Scientist: The target is SdhE, an FAD assembly factor from Betaproteobacteria. What is the site like?

Colleague: It spans helices and loops, mixing hydrophobic side chains with charged ones.

Scientist: Here is the target sequence: MTELNRLRWRARRGMLELDILLLDFLEQQYPVLPSSQQIAFGALLELGDSELWDMIQTGQSAAQPEQAKIIEWLRTGKQKNESTD

The starting binder is an antibody Fv, numbered sequentially along each chain: VH: QVQLLESGGKLVKPGGSLRLSCAASGFTIIDNYMIWIRQAPGKGLEWISYIAAYPDTTIYADSLMGRFTISRDNAKNSLYLQMNSLRTEDTAVYYCARDIYSIGDGRFNVNDEGHWGQGTLVTVSS VL: DIVMTQSPLSLPVTPGEPASISCRSSQSVVEIKGMILLEWYLQKPGQSPQLLIYLASNRASGVPDRFSGSGSGTDFTLKISRVEAEDAGVYYCMQWDGSGGTFGGGTKVEIK

Computed backbone of the complex, before any changes:
């Protein structure tokens, strides 16, 4: 409850591209993630805008495996356990 | 109803400074992406500056970076453009606009309305 | 910086006939989750600009269905199926990316 509201604040970057991706992810995907991936998303929000955007654009530089899963979803829009087309 | 009213446009000499204001009503500016656009006489539209809903991330047209500063006062529900080192090519009608993007209730939204003010004329001439 | 090139620059049209306006971007316009960050505006004589099309193809509130937008990547088109007298004015495309917005140079539609 209160933690989700804190995440909403942290996901607001002021960069339009990131605001679209991060807030949509928080609304649509975050609630159904395993706890480890929820924690990974929170950790990604600690990154600066340029670094986070570059990771999403290239798919590189996510050292943590659970973060890499989040980045791939942000890049492609595919859910962890389903391939939807 | 949504309204945006620009003010502060006047005749200034080259090298001078001027602050434009935009009073908003019918919505809260903190939830919206706000923009300044200008139009020189007989010319097209030129995007100048953008301030995000929150945090107050600001972006400027490359050619104008460093001379202009966008800001807002949430308590007065007003947007500002501080213009320094003015040049004759800055002569234009300056528009305040609410972008179609907003962050309401912690969610990103795309509205099907855009709102522009009526503009305020800035003339830079010796 | 990205350059948005519109053609034609001037478009005289007989009422009731179609009109087509092109907007070409020097780089692919940003697309995020199917949202293409491209807009079309109309500035009627003596008025502030008004939104016609957002996200490349969605009509803004109150915009008649004779207006349609299409395109992706670098090439975008605004079409008016049957031009009416009130459609006169200057049409602008506009893109947004992380470094700011860019308007096209405009297309003046004149009713003959």
């Amino acid at each position: 409850m209160t933690e989700l509201n804190r995440l909403r604040w942290r996901a607001r970057r002021g960069m339009l591209e990131l605001d679209i991706l991060l807030l949509d992810f928080l609304e649509q995907q975050y609630p159904v993630l395993p706890s480890s991936q929820q924690i990974a998303f929170g950790a990604l929000l600690e990154l600066g805008d340029s670094e986070l955007w570059d990771m999403i654009q290239t798919g590189q530089s996510a050292a943590q495996p659970e973060q890499a899963k989040i980045i791939e979803w942000l890049r492609t829009g595919k859910q962890k356990n389903e391939s939807t087309d | 109803q949504v309204q945006l009213l620009e003010s502060g446009g006047k005749l200034v000499k080259p090298g001078g400074s001027l602050r434009l204001s935009c009073a908003a009503s019918g919505f809260t500016i903190i939830d919206n992406y706000m923009i300044w656009i200008r139009q020189a006489p007989g010319k097209g539209l030129e995007w100048i500056s953008y301030i995000a809903a929150y945090p107050d991330t600001t972006i400027y047209a490359d050619s104008l970076m460093g001379r202009f500063t966008i800001s807002r006062d949430n308590a007065k529900n007003s947007l500002y453009l501080q213009m320094n080192s003015l040049r004759t090519e800055d002569t234009a009608v300056y528009y305040c606009a609410r972008d179609i993007y907003s962050i309401g209730d912690g969610r990103f939204n795309v509205n099907d309305e855009g709102h522009w003010g009526q503009g305020t004329l800035v003339t830079v001439s010796s | 910086d990205i350059v948005m090139t519109q053609s034609p620059l001037s478009l005289p049209v007989t009422p009731g006939e179609p009109a087509s306006i092109s907007c070409r971007s020097s780089q692919s316009v940003v697309e995020i989750k199917g949202m293409i960050l491209l807009e079309w505006y109309l500035q009627k004589p003596g008025q502030s600009p008004q939104l016609l099309i957002y996200l490349a193809s969605n009509r803004a509130s109150g915009v008649p269905d004779r207006f349609s937008g299409s395109g992706s990547g670098t090439d975008f088109t605004l079409k008016i199926s049957r031009v009416e007298a009130e459609d006169a004015g200057v049409y602008y495309c506009m893109q947004w990316d992380g470094s700011g917005g860019t308007f096209g140079g405009g297309t003046k539609v004149e009713i003959k």

Colleague: Every structure and outcome we discuss is computed rather than measured.

Scientist: What does heavy Ala53Pro/Asp105Ser/Arg107Leu do?

Colleague: These positions lie in CDR-H2 and CDR-H3, with unknown contacts because the starting antibody cannot be placed reliably on the target. The mutant ranks about the same and is no easier to place. The start remains the parent sequence, the design we build on.

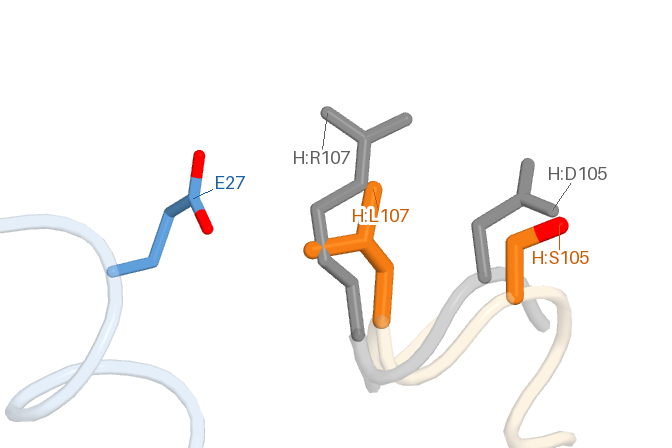
Heavy Asp105Ser/Arg107Leu is shown with target Glu27, with old side chains gray, new ones orange and target residues blue. In every panel, a dashed line is a polar contact in that particular model; a bond that most other predictions lack is treated as absent in the text.

Scientist: And light Val30Leu/Asp97Ser?

Colleague: These CDR-L1 and CDR-L3 residues also lack assignable contacts. The pair is expected to enhance affinity and enters the parent sequence. A pose emerges, with light Leu30 against target Glu17 and light Ser97 grazing it. Removing a negative charge near that glutamate may relieve repulsion, though leucine's extra reach could also contribute.

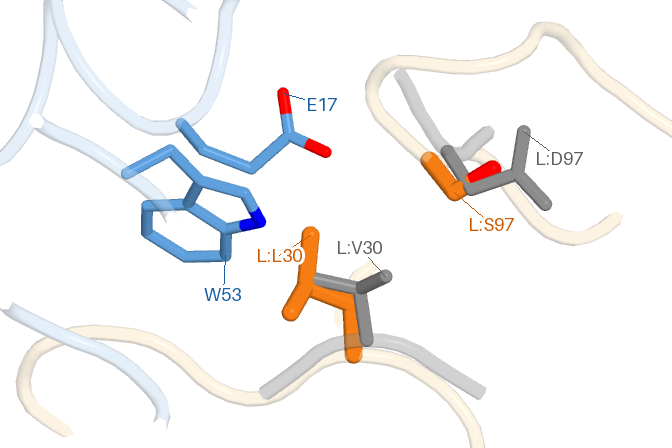
Light Val30Leu/Asp97Ser is shown with target Glu17 and Trp53.

Scientist: What about light Leu30Pro/Lys33Arg?

Colleague: In CDR-L1, Leu30 meets target Glu17, while Lys33 lies against target Leu21 and Trp73 and forms a salt bridge with Asp24. The mutant ranks worse and has no dependable pose. Arginine keeps the charge, so proline's backbone restriction is a plausible but unproven cause.

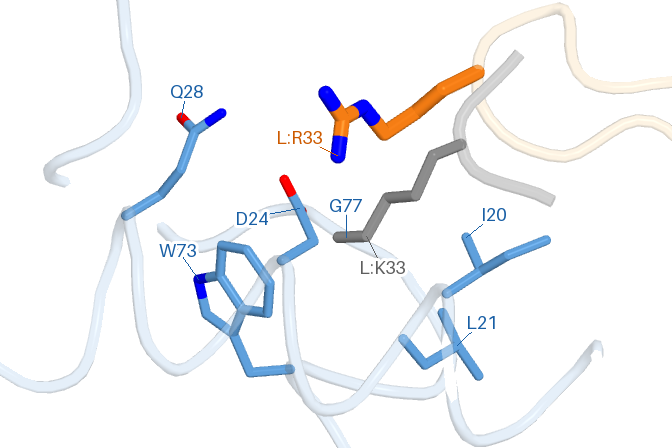
Light Lys33Arg is overlaid on the parent's pose beside target Leu21, Asp24 and Trp73.

Scientist: How does heavy Gly106Pro with light Ile32Val/Lys33Val fare?

Colleague: Heavy Gly106, in CDR-H3, brushes target Arg8 and Leu23. Light Ile32 nestles against target Ile20, Leu21 and Trp53, next to the light Lys33 salt bridge. This mutant ranks far worse, and its placement becomes uncertain. The valines probably cover less hydrophobic surface and cannot pair with a charge, while proline may distort the heavy loop.

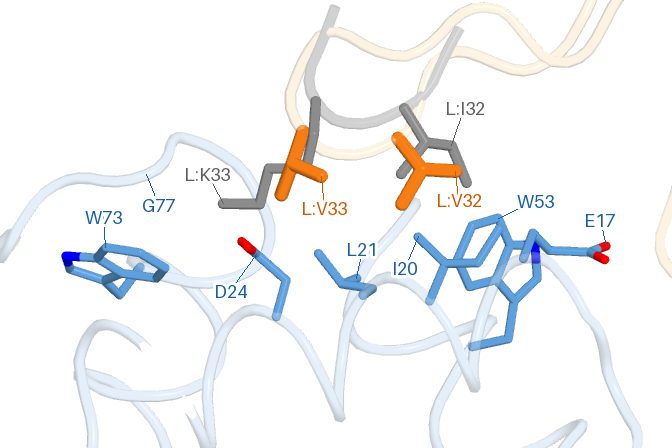
Light Ile32Val/Lys33Val appears with target Ile20, Leu21, Asp24 and Trp53.

Scientist: And light Lys33Arg/Gly98Phe?

Colleague: Light Lys33 pairs with target Asp24, and light Gly98, in CDR-L3, hydrogen-bonds to target Glu17 through its backbone. The change is expected to reduce affinity. Yet both interactions survive, arginine also reaches target Gly77, and phenylalanine meets target Met15 and Glu17. The contacts don't explain the decline.

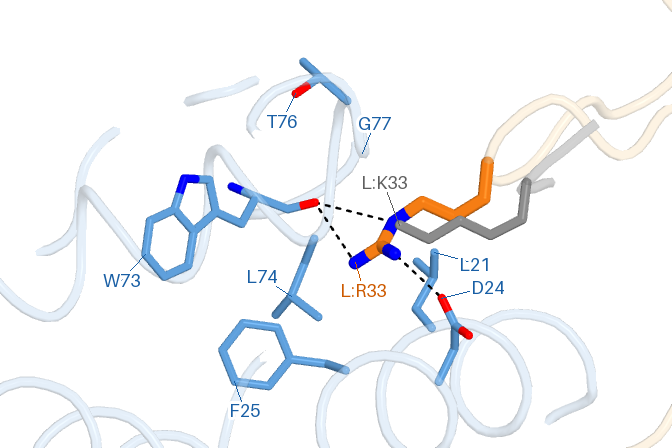
Light Lys33Arg appears with target Leu21, Asp24, Trp73 and Gly77.

Scientist: What happens with heavy Tyr33Asn/Pro55Tyr/Phe108Leu?

Colleague: Tyr33, in CDR-H1, rests on target Leu16 and hydrogen-bonds to Asp19. Pro55, in CDR-H2, touches target Arg12 and Arg13, and Phe108, in CDR-H3, covers target Leu16, Ile20 and Leu23. The mutant ranks far worse, with no reliable pose. Losing two aromatic rings around target Leu16 could be responsible, as could crowding at heavy position 55.

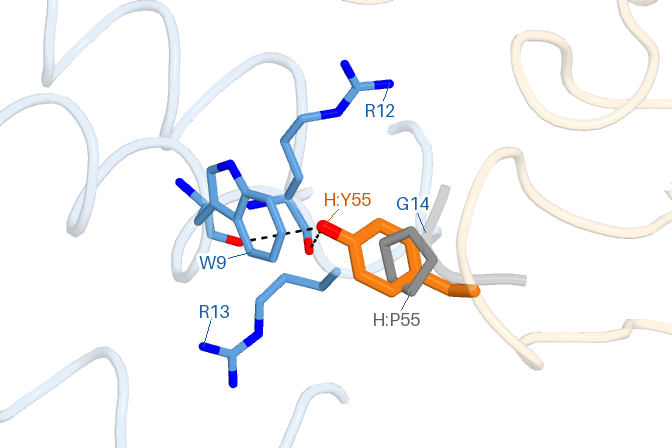
Heavy Pro55Tyr is drawn with target Trp9, Arg12, Arg13 and Gly14.

Scientist: What about heavy Asp31Glu/Pro55Val/Gly106Tyr?

Colleague: Asp31, in CDR-H1, has no consistent partner. Heavy Pro55 meets target Arg12 and Arg13, and heavy Gly106 only skims the surface. This mutant ranks better and becomes the parent sequence. Heavy Tyr106 now lies against target Arg8, heavy Val55 keeps the Arg12 contact, and heavy Glu31 remains unengaged. An aromatic ring against arginine may outweigh two losses elsewhere: heavy Tyr54's backbone hydrogen bond to target Arg12 and heavy Ile103's contact with target Asp19. No substitution can be credited alone, however.

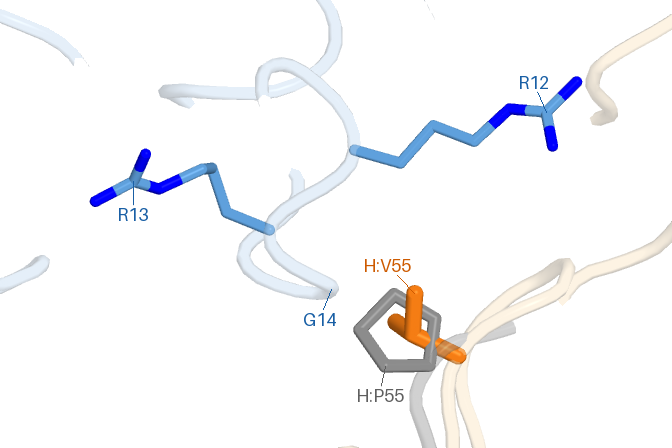
Heavy Pro55Val is drawn with target Arg12, Arg13 and Gly14.

Scientist: And heavy Tyr106Trp with light Ile32Leu/Met35Ser?

Colleague: Heavy Tyr106 touches target Arg8. Light Ile32 meets target Glu17, Ile20, Leu21 and Trp53, and light Met35 also covers that Ile20. Together the substitutions are expected to reduce affinity. Tryptophan adds target Trp9 and Arg12, and leucine keeps isoleucine's partners, but serine loses steady contact. Uncovering target Ile20 may cost more than the larger ring gains.

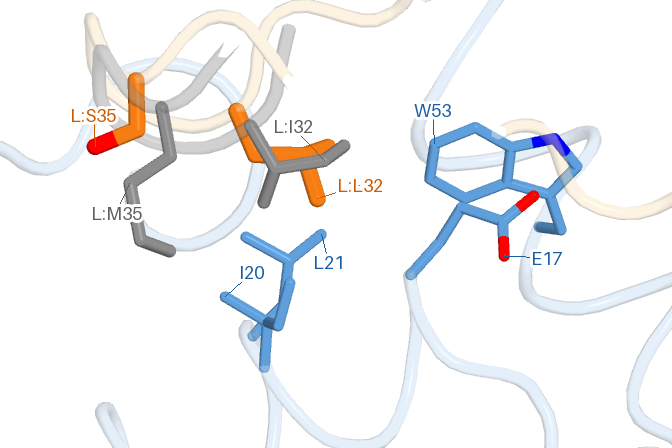
Light Ile32Leu/Met35Ser is shown with target Glu17, Ile20, Leu21 and Trp53.

Scientist: How about light Leu30Glu/Lys33His?

Colleague: The leucine sits against target Glu17, and the lysine against target Leu21 and Asp24. The mutant ranks worse. Histidine gains hydrogen bonds to the backbone of target Leu74 and Gly77, but the salt bridge disappears, and light Glu30 puts a negative charge beside target Glu17. Both substitutions probably match this acidic surface less well.

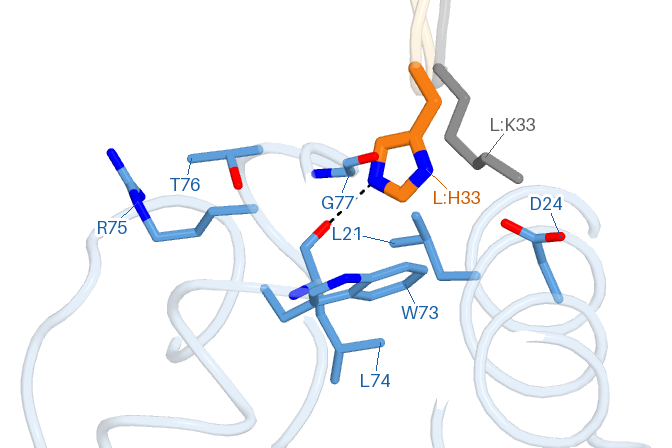
Light Lys33His is shown with target Leu21, Asp24, Trp73, Leu74 and Gly77.

Scientist: What does heavy Tyr33Pro/Thr57Leu do?

Colleague: Heavy Tyr33 engages target Leu16 and Asp19. Thr57, in CDR-H2, hydrogen-bonds to the backbone of target Arg13 and touches Gly14. This pair is expected to reduce affinity greatly, and no clear pose remains. Neither new side chain has a hydroxyl, so lost hydrogen bonds are a likely cause, perhaps alongside loop strain from proline.

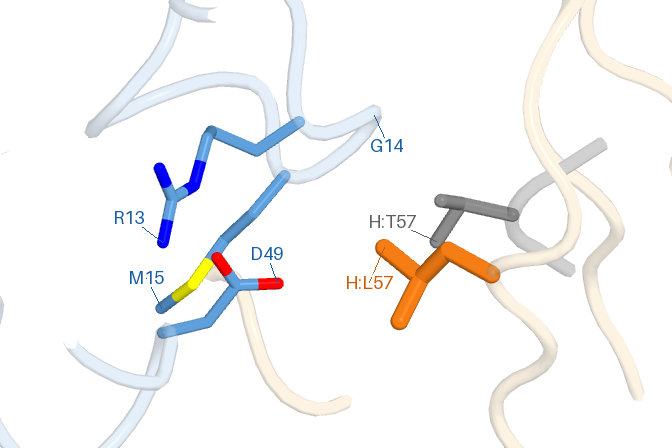
Heavy Thr57Leu appears with target Arg13, Gly14 and Met15.

Scientist: And heavy Tyr54Gln with light Trp96Gln?

Colleague: Tyr54, in CDR-H2, leans on target Arg12, and Trp96, in CDR-L3, on target Leu16. The mutant ranks better, so both substitutions join the parent sequence. Each glutamine keeps its predecessor's partner, while heavy Tyr33 gains target Gly14 and heavy Ile103 regains target Asp19. Slimmer side chains may let neighboring residues settle closer, though their separate effects are unknown.

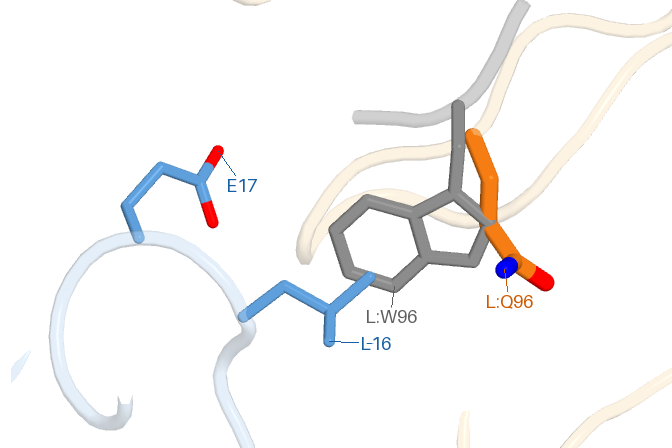
Light Trp96Gln appears with target Leu16 and Glu17.

Scientist: What about heavy Tyr33Phe/Tyr50Phe?

Colleague: Heavy Tyr33 touches target Gly14 and Leu16 and hydrogen-bonds to Asp19. Tyr50, in CDR-H2, bonds to the backbone of target Gly14. Removing just their hydroxyls is expected to reduce affinity sharply. Both hydrogen bonds vanish, although heavy Phe33 still meets target Leu16, heavy Phe50 grazes target Gly14, and heavy Ile103 picks up target Arg12. This suggests that at least one of those bonds matters greatly.

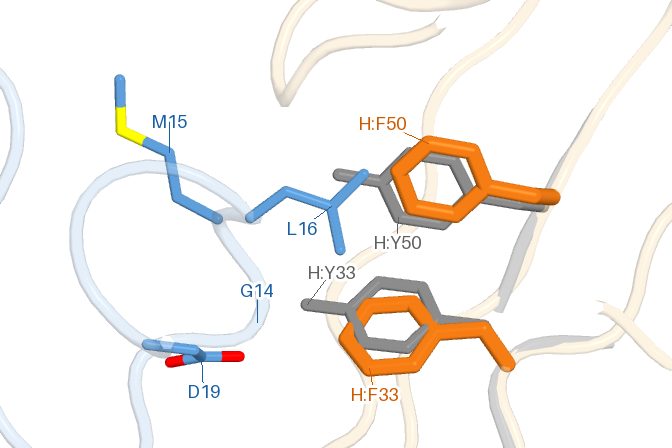
Heavy Tyr33Phe/Tyr50Phe is drawn with target Gly14, Leu16 and Asp19.

Scientist: How does heavy Tyr50Arg/Tyr101Ile fare?

Colleague: Heavy Tyr50 makes that backbone bond, and Tyr101, in CDR-H3, rests on target Leu16. The mutant ranks far worse. Isoleucine retains the contact, but arginine loses the bond and merely brushes target Leu16. Heavy Ile103 gains target Arg12, yet heavy Tyr33, Val55 and Phe108 lose target Gly14, Arg12 and Leu16, respectively. Such scattered losses suggest a shifted interface.

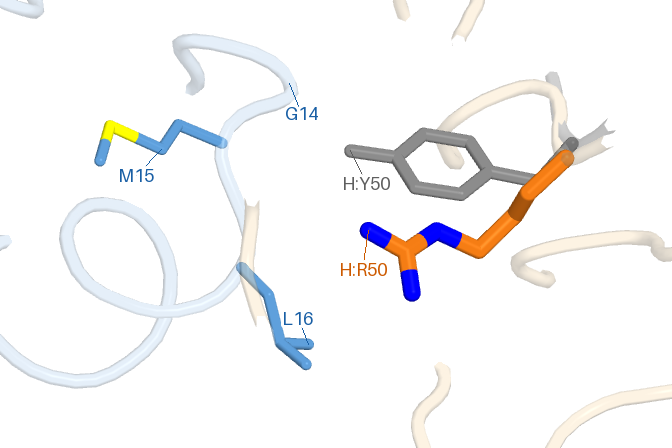
Heavy Tyr50Arg is drawn with target Gly14, Met15 and Leu16.

Scientist: And heavy Tyr33Leu with light Leu30Met?

Colleague: The tyrosine engages target Gly14, Leu16 and Asp19, and light Leu30 meets target Glu17. This combination ranks far worse. Methionine adds target Trp53, but heavy Leu33 scarcely reaches target Leu16 and makes no hydrogen bond. Hydrophobicity alone seems insufficient at heavy position 33.

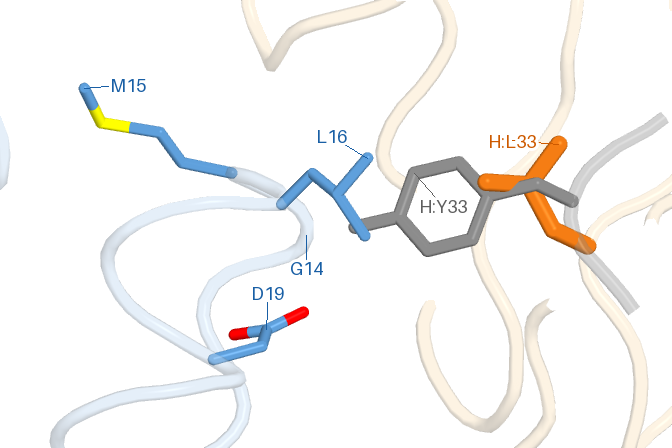
Heavy Tyr33Leu is shown with target Gly14, Leu16 and Asp19.

Scientist: What happens with heavy Tyr33Gly/Val55Ala?

Colleague: Heavy Tyr33 has those same partners, and heavy Val55 touches target Arg12. Shrinking both is expected to reduce affinity severely, and the pose is no longer well defined. Glycine offers neither ring nor hydroxyl, which probably contributes, as may alanine's shorter reach.

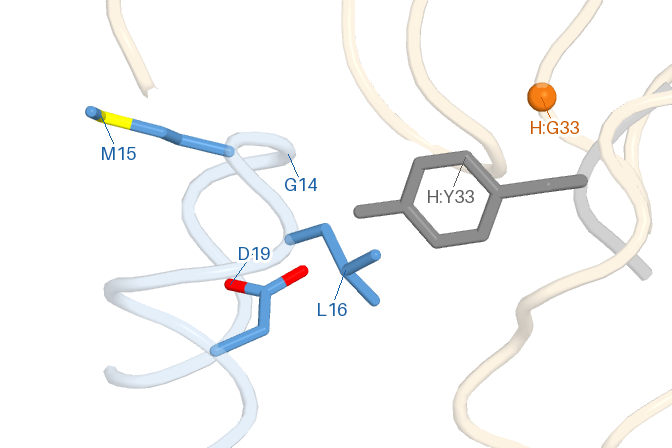
Heavy Tyr33Gly is shown with target Gly14, Leu16 and Asp19.

Scientist: Which design is best overall?

Colleague: The one carrying heavy Asp31Glu/Tyr54Gln/Pro55Val/Gly106Tyr and light Val30Leu/Trp96Gln/Asp97Ser. It ranks far better than the start, and its interface is predicted with confidence.

Its sequence is: VH: QVQLLESGGKLVKPGGSLRLSCAASGFTIIENYMIWIRQAPGKGLEWISYIAAQVDTTIYADSLMGRFTISRDNAKNSLYLQMNSLRTEDTAVYYCARDIYSIGDYRFNVNDEGHWGQGTLVTVSS VL: DIVMTQSPLSLPVTPGEPASISCRSSQSVLEIKGMILLEWYLQKPGQSPQLLIYLASNRASGVPDRFSGSGSGTDFTLKISRVEAEDAGVYYCMQQSGSGGTFGGGTKVEIK

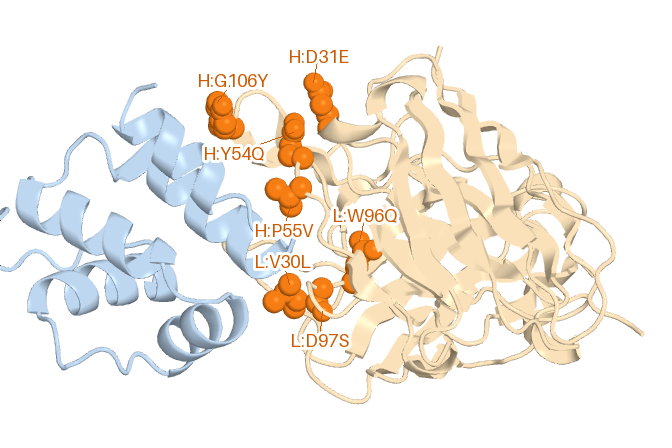
The whole final complex shows the target in pale blue and the binder in pale orange, with side chains that differ from the start as orange spheres.

Scientist: So what does this target want from a binder?

Colleague: The predictions favor hydroxyl-bearing residues around the target's loop and adjoining helix: heavy Tyr33 for target Asp19, and heavy Tyr50 and Thr57 for the backbone of target Gly14 and Arg13. Target Leu16 is surrounded by the rings of heavy Tyr33, Tyr101 and Phe108, along with light Leu37 and Gln96. Heavy Gln54, Val55 and Tyr106 cover target Arg12, with that tyrosine also reaching Arg8.

On the light chain, they favor hydrophobic Ile32 and Met35 over target Ile20, Lys33 opposite target Asp24, and uncharged residues at positions 30 and 97 near target Glu17, which also bonds to the backbone of light Gly98.

They disfavor negative charge beside target Glu17, trimming the hydrophobic side chains of CDR-L1, and especially replacing heavy Tyr33, since every mutant lacking it ranks far worse. Extra contacts alone do not ensure a better rank. Because the substitutions all come in combinations, each single-position preference remains an inference.